The target is the cation transport regulator ChaB, or possibly one domain of it. The site in question is formed mainly by helices and their adjoining loops, and it presents a mixture of acidic, basic, aromatic and small polar side chains.

The target sequence is: MNVPYQIPGRAPDEDRSQNVSSYWRERFTEEPYYTEGDRYEDYESAYLVGHEARIRENARAYDQVEAELHRDWEAKRGTDGLSWSKARHAVKRAWENAADFVSGDSKPKP

The starting binder is a nanobody (VHH) with the sequence: QVQLQESGGGLVQAGGSLRLSCAASGSISSNADMGWYRQAPGKQREFVAISYRGSTVYAGSVKGRFTISRDNAKNTVYLQMNSLEPEDTAVYYCNVDTDYRDYWGQGTQVTVSA

Predicted structure:
């Protein structure tokens, strides 16, 4: 067996997704849009969307991309996905937080 | 604090039209996003339309039939609903979002009869 620098079955994006999810699971109840009784699993995809969008975007501010994220959200969320009225705040928050949230990447983004 | 008042709901036959209005009182930035959501009995509240700065977004089920517009001087958002179907029956809620806070009106009932 080779030394497992390679963990079978895991891609860098999957590792980052788990780290992003772990981060927000511990913190989502502290957010201003949180309502007593909200469940983390309802927010998880919104946090992932916001974080990943920030990682891929170098130049535009959130306000310049929000409508695109909204359209994508509605296209993908299915019947059980969180309404955009709640999701958008989590998306925005994860976008804002993404510069310092790194696992598997070499350095915090500038 | 923002207070929202919807009007324009009612009963209409399929194929008909209604125009909803939502007037906001209190301090509202011209950059605030204003929109419409709806909730049918036994269902979760769902997105209908929103006016972002520079663009609009519609739910797929209403695109081409509904038109959102706003009058920033009056802090008012409108929803023109044409070609109404029984599936559009719901309570329609006005929403204003500014800086991680969203505000909701009390809702206005729209009922579309076959």

Residues are numbered sequentially along each chain, without an antibody numbering scheme. All structures and changes in binding described here come from computation, and none from experiment. Each trial edits the template, the best design up to that point, and is compared with it.

In the starting model, the binder's D33 in CDR1 and D97 in CDR3 form salt bridges with target R88, although D33 also lies near the like-charged target E66. In CDR2, Y52 hydrogen bonds to target H70 and W84, while in CDR3, Y100 rests against target P32, H89, K92 and R93. The framework contributes through Y37, F47 and W104.

The first trial, T56I+V57N, is predicted to be harmful. In the template, these CDR2 residues meet a target helix: the backbone of T56 hydrogen bonds to R71, and V57 lies against A67, H70 and R71. The variant cannot be placed reliably. Losing the nonpolar contact of valine may matter, but the two edits cannot be separated.

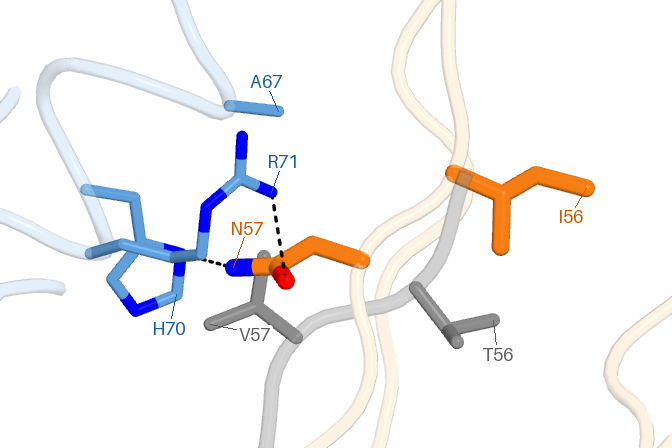
T56I+V57N near target A67, H70 and R71, with old side chains in gray, new ones in orange and target residues in blue. Dashes in these pictures mark polar contacts in a single prediction; only those that persist from model to model count as bonds in the text.

With I28V+T98V, the design ranks worse. Neither I28 in CDR1 nor T98 in CDR3 touches the target consistently, so the contacts do not explain why the variant's placement becomes uncertain.

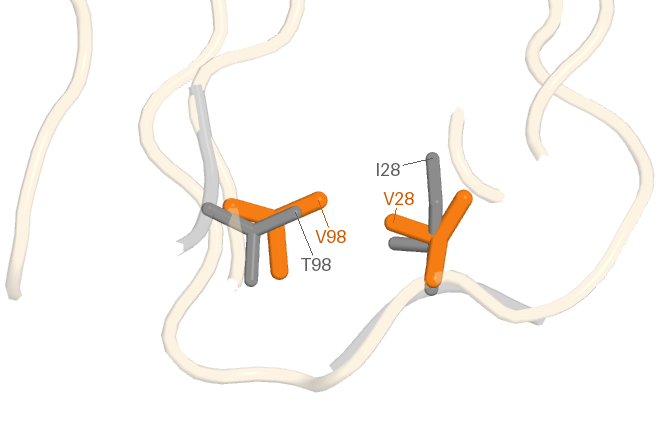
I28V+T98V laid onto the template's pose, with no target residue near enough to draw.

R53D+V57N is predicted to be severely damaging. The first edit reverses a CDR2 charge that has no steady partner, and the second again replaces the valine lying against target A67, H70 and R71. No dependable binding mode emerges. V57N is shared with the first trial, which casts suspicion on it in this template without isolating it.

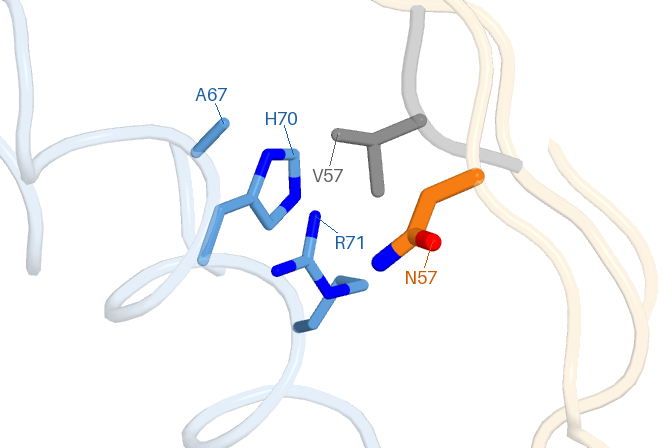
V57N beside target A67, H70 and R71.

Under R53D+D97N, the modelled interaction gets stronger. The new D53 forms a salt bridge with target R88, while position 97 gives up its contacts with R88 and H89 and settles against S85. The binder shifts, so that its D33 gains a hydrogen bond to target S85 and escapes the proximity of E66. In effect, an acidic partner for R88 moves from CDR3 to CDR2, which plausibly permits a better arrangement of charges, though neither edit can take the credit alone. This variant becomes the template.

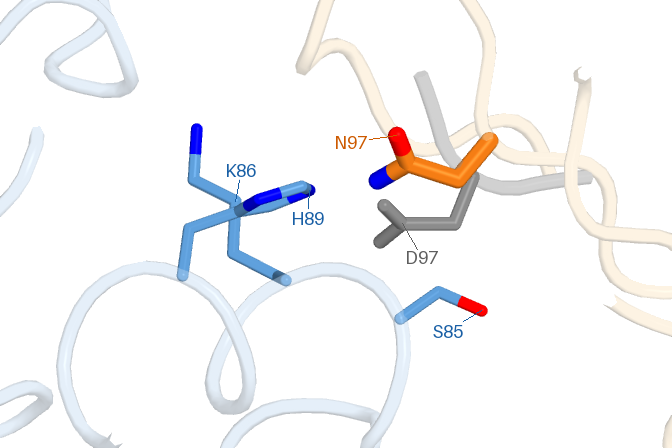
D97N with target S85, K86 and H89, the old binder laid onto the new pose.

D102E is expected to hurt considerably. In the new template, this CDR3 aspartate hydrogen bonds to target S83, whereas the glutamate variant has no well-defined position on the target. Since the charge is unchanged, the extra methylene probably spoils the geometry of a short polar contact.

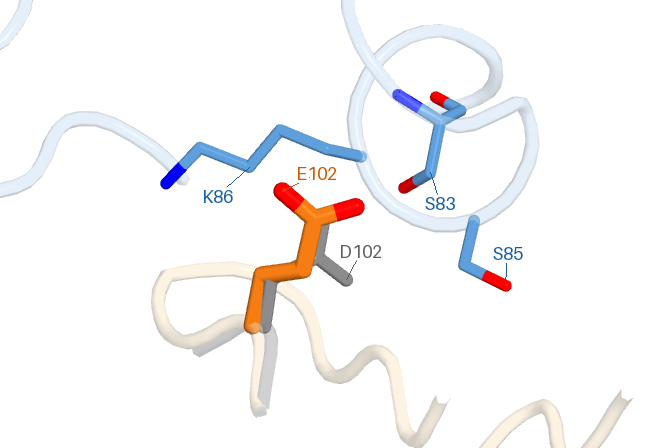
D102E laid onto the template's pose, near target S83, S85 and K86.

The design carrying Y52F ranks much worse. The binder's Y52 now lies against target W84 and R88 and hydrogen bonds to W84. Phenylalanine keeps the ring and lacks only the hydroxyl, yet the model can no longer settle on a complex, suggesting that this group helps to locate CDR2.

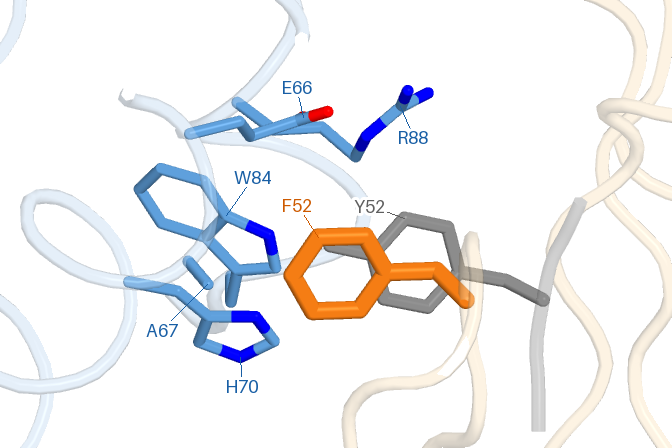
Y52F among target E66, A67, H70, W84 and R88.

S55K is predicted to be helpful. The CDR2 serine has no steady contact, while the longer, positively charged lysine reaches target E66 and forms a salt bridge. This pairing appears to outweigh the contacts that the binder's Y37 loses with target E74 and R77. K55 is carried forward in the template.

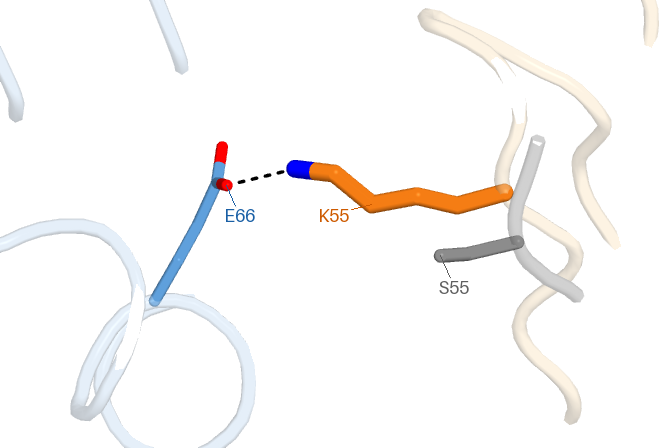
S55K beside target E66.

D33G makes the modelled interaction far weaker. The aspartate both hydrogen bonds to target S85 and pairs with R88, and glycine can replace neither contact. The binder shifts, and its Y37 loses contact with target S83 and the W84 backbone. New CDR2 contacts with target H70 and R71 evidently do not compensate, which suggests that D33 anchors the arrangement.

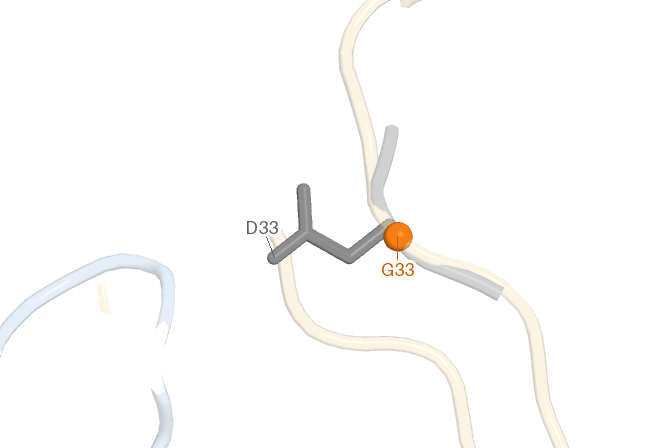
D33G with the old binder laid onto the new pose and no target residue near enough to draw.

Y52F, tried on the template containing K55, is predicted to be very harmful. Here the tyrosine hydrogen bonds to target E66 and W84. Phenylalanine still touches E66 and R88 but loses those bonds and the packing with W84, and the binder's D33 lets go of target S85. Even with a new salt bridge from K55 to target D63, an aromatic ring alone seems insufficient.

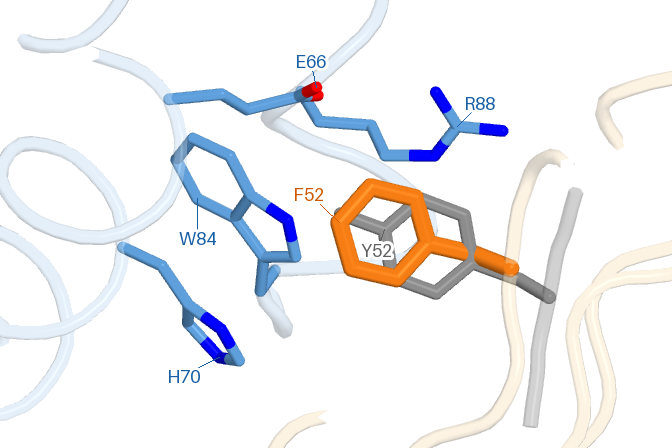
Y52F among target E66, H70, W84 and R88.

I50T+N97L ranks much worse. In CDR2, I50 rests against target W84, whereas the smaller, polar threonine only grazes H70 and S85. In CDR3, leucine retains the contact of N97 with target S85 and adds K86. Lost hydrophobic cover for the tryptophan is a plausible cause, but so is a nonpolar side chain against polar neighbours.

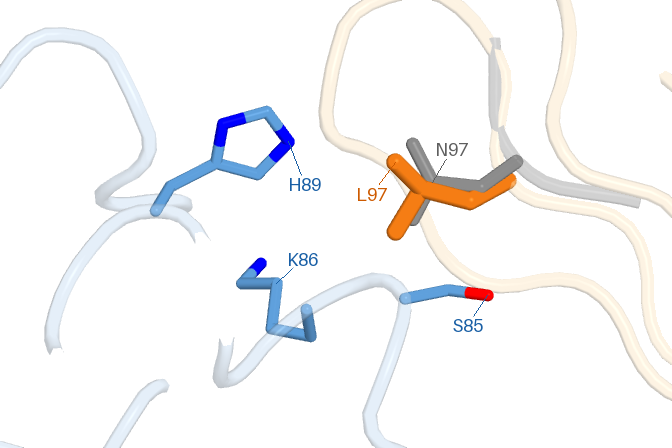
N97L near target S85, K86 and H89.

T98I is predicted to be tolerated, with essentially no change in rank. Neither side chain at this CDR3 position makes steady contact with the target, so the added hydrophobic surface has no evident partner. The template keeps T98.

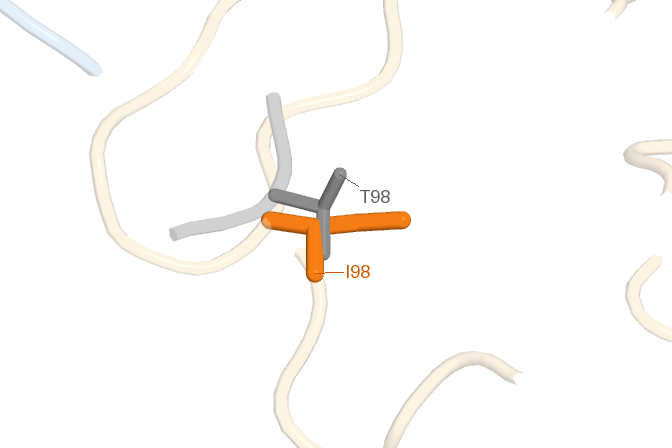
T98I, with no target residue near enough to draw.

Y52S+Y100W is expected to hurt greatly. Serine retains a hydroxyl but is probably too short to reach target E66 and W84 as Y52 does. Tryptophan enlarges Y100, which in this template lies against target P32, Y33 and H89 and hydrogen bonds to K86 through its backbone. The complex is too uncertain to show what either replacement touches.

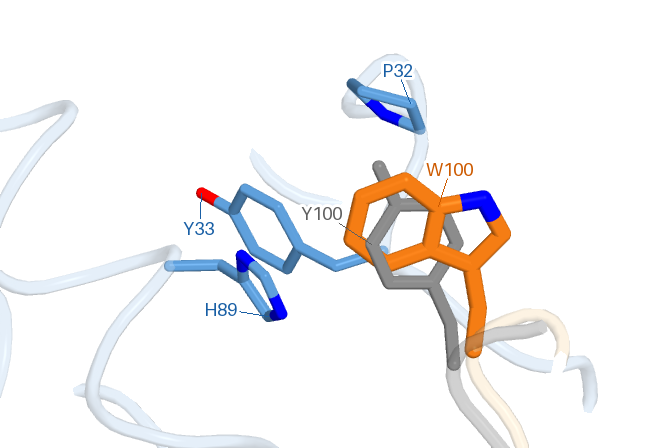
Y100W laid onto the template's pose, near target P32, Y33 and H89.

For D33E+Y100D, the modelled interaction is much weaker. Glutamate lengthens the side chain that links target S85 and R88, while aspartate removes the ring that meets target P32, Y33 and H89. The variant finds no reliable orientation, and either change could be responsible.

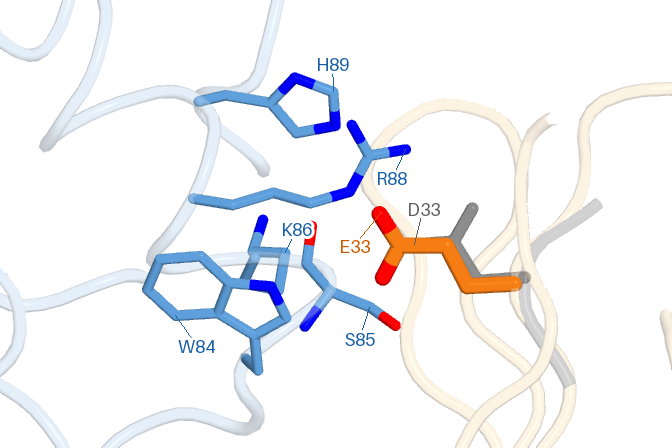
D33E laid onto the template's pose, near target W84, S85, K86, R88 and H89.

Y52V+Y100R is predicted to be highly damaging. Valine cannot supply the hydrogen bonds of Y52 to target E66 and W84, and arginine brings a flexible, charged side chain to the ring-rich patch that Y100 occupies. The binder's placement is again unresolved.

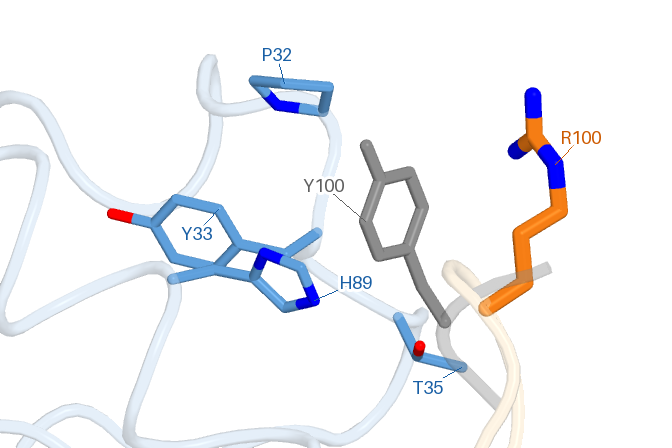
Y100R laid onto the template's pose, near target P32, Y33, T35 and H89.

Y52N+Y100L also ranks far worse. Asparagine can hydrogen bond and leucine can pack, but neither has the reach or broad face of tyrosine, and no credible complex results. Because changing Y52 alone is already predicted to be harmful, these paired edits reveal little about Y100 itself.

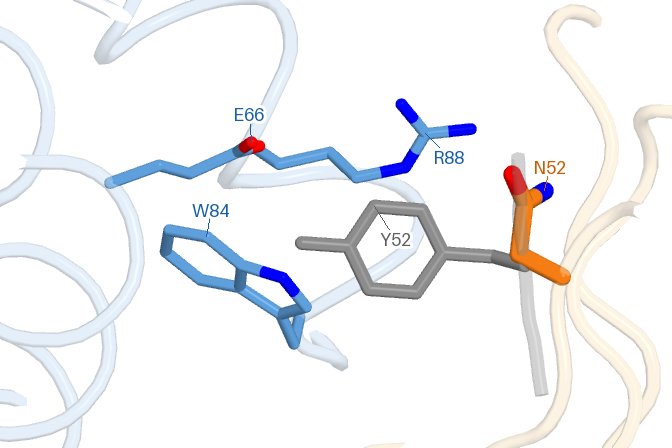
Y52N laid onto the template's pose, near target E66, W84 and R88.

A32S+V57N is predicted to be advantageous. Position 32 in CDR1 has no steady target contact before or after. In this template V57 touches only target H70, and asparagine replaces that contact with hydrogen bonds to H70 and R71, although the binder's framework K63 now approaches the like-charged R71. The new bonds are the likelier source of the gain, but A32S cannot be excluded. The earlier V57N variants had different companion edits and a template with a different pose, so its value may depend on context. Both edits enter the template.

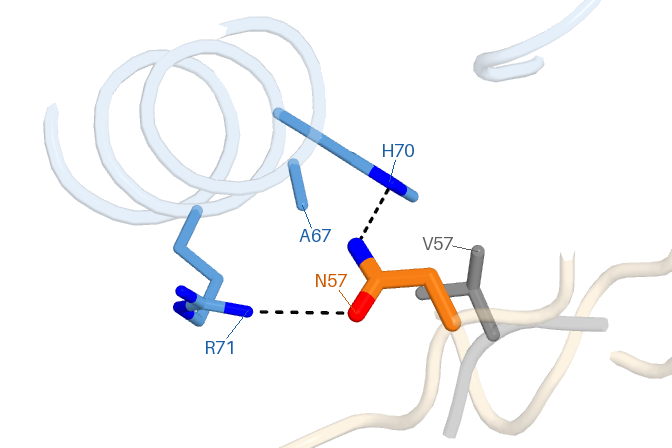
V57N beside target A67, H70 and R71.

With D33S+N95D, the modelled interaction becomes much weaker. Serine preserves the hydrogen bond to target S85 but forfeits the salt bridge with R88. In CDR3, D95 hydrogen bonds to target S83 and S85, which N95 only brushes, while the binder's N57 loses its bond to target R71. Together with D33G, this suggests that added hydrogen bonds do not make up for the charge at position 33, though N95D may carry a cost of its own.

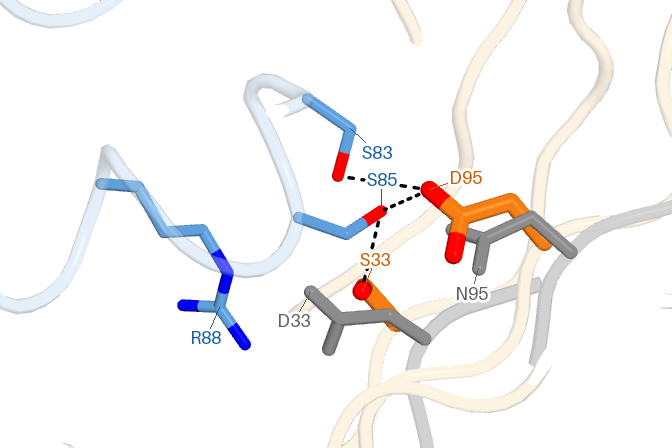
D33S+N95D near target S83, S85 and R88.

N95Q is predicted to be harmless but brings no clear gain. The longer amide hydrogen bonds to target S85, and the binder's K55 gains a salt bridge with target D63. Meanwhile, the binder's Y37 and I50 lose contacts around target S83 and W84. The changes appear to cancel, and the template retains N95.

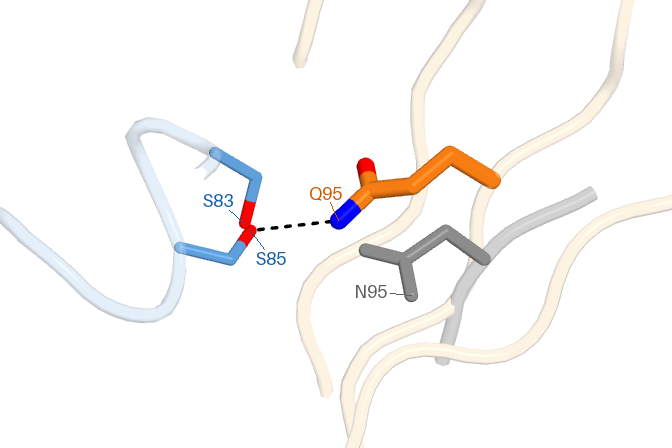
N95Q near target S83 and S85.

N57S+D102E is expected to hurt badly. Serine shortens the side chain that bonds to target H70 and R71, glutamate lengthens the one that bonds to target S83, and the binder cannot be positioned with any certainty. D102E alone was predicted to be very damaging on an earlier template, so the effect of N57S remains open.

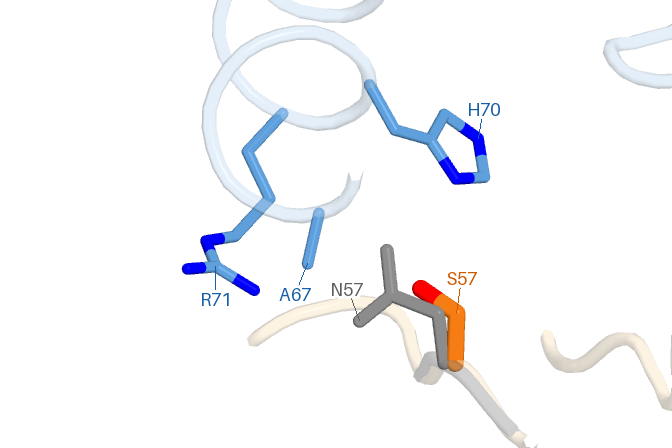
N57S laid onto the template's pose, near target A67, H70 and R71.

The best design overall carries A32S+R53D+S55K+V57N+D97N. It ranks far better than the start, and its interface is predicted with confidence.

Its sequence is: QVQLQESGGGLVQAGGSLRLSCAASGSISSNSDMGWYRQAPGKQREFVAISYDGKTNYAGSVKGRFTISRDNAKNTVYLQMNSLEPEDTAVYYCNVNTDYRDYWGQGTQVTVSA

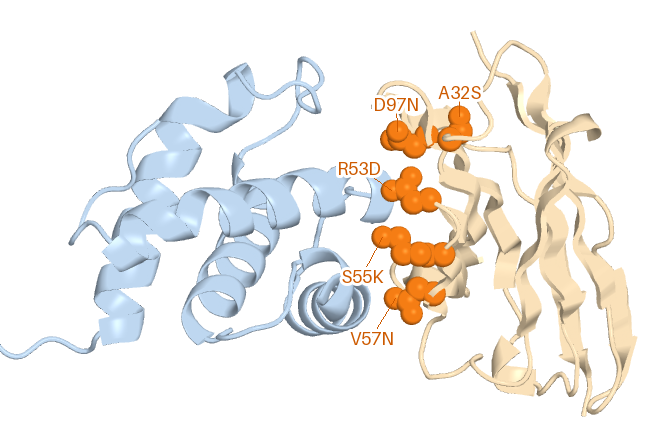
The final complex, with the target in pale blue, the binder in pale orange and side chains that differ from the start as orange spheres.

The predictions favor a binder that complements the charges of this site: aspartates at binder positions 33 and 53 for target R88, with D33 also bonding to S85, and lysine at 55 for target E66. They favor tyrosine at 52, whose ring and hydroxyl both engage target E66 and W84, and the short aspartate at 102 for target S83. These positions are best supported by single edits, except for D53, which is favored in combination with the neutral N97.

More tentatively, the models favor asparagine at binder position 57 for target H70 and R71 in the shifted pose, a hydrophobic residue at 50 against target W84, and tyrosine at 100 against target P32, Y33 and H89. Framework residues Y37, Q44, R45, F47 and W104 complete the modelled interface but are untested. The changes to avoid, on these predictions, are removing the charge at 33, removing the hydroxyl or ring at 52, and lengthening the acid at 102, however conservative some of them may look.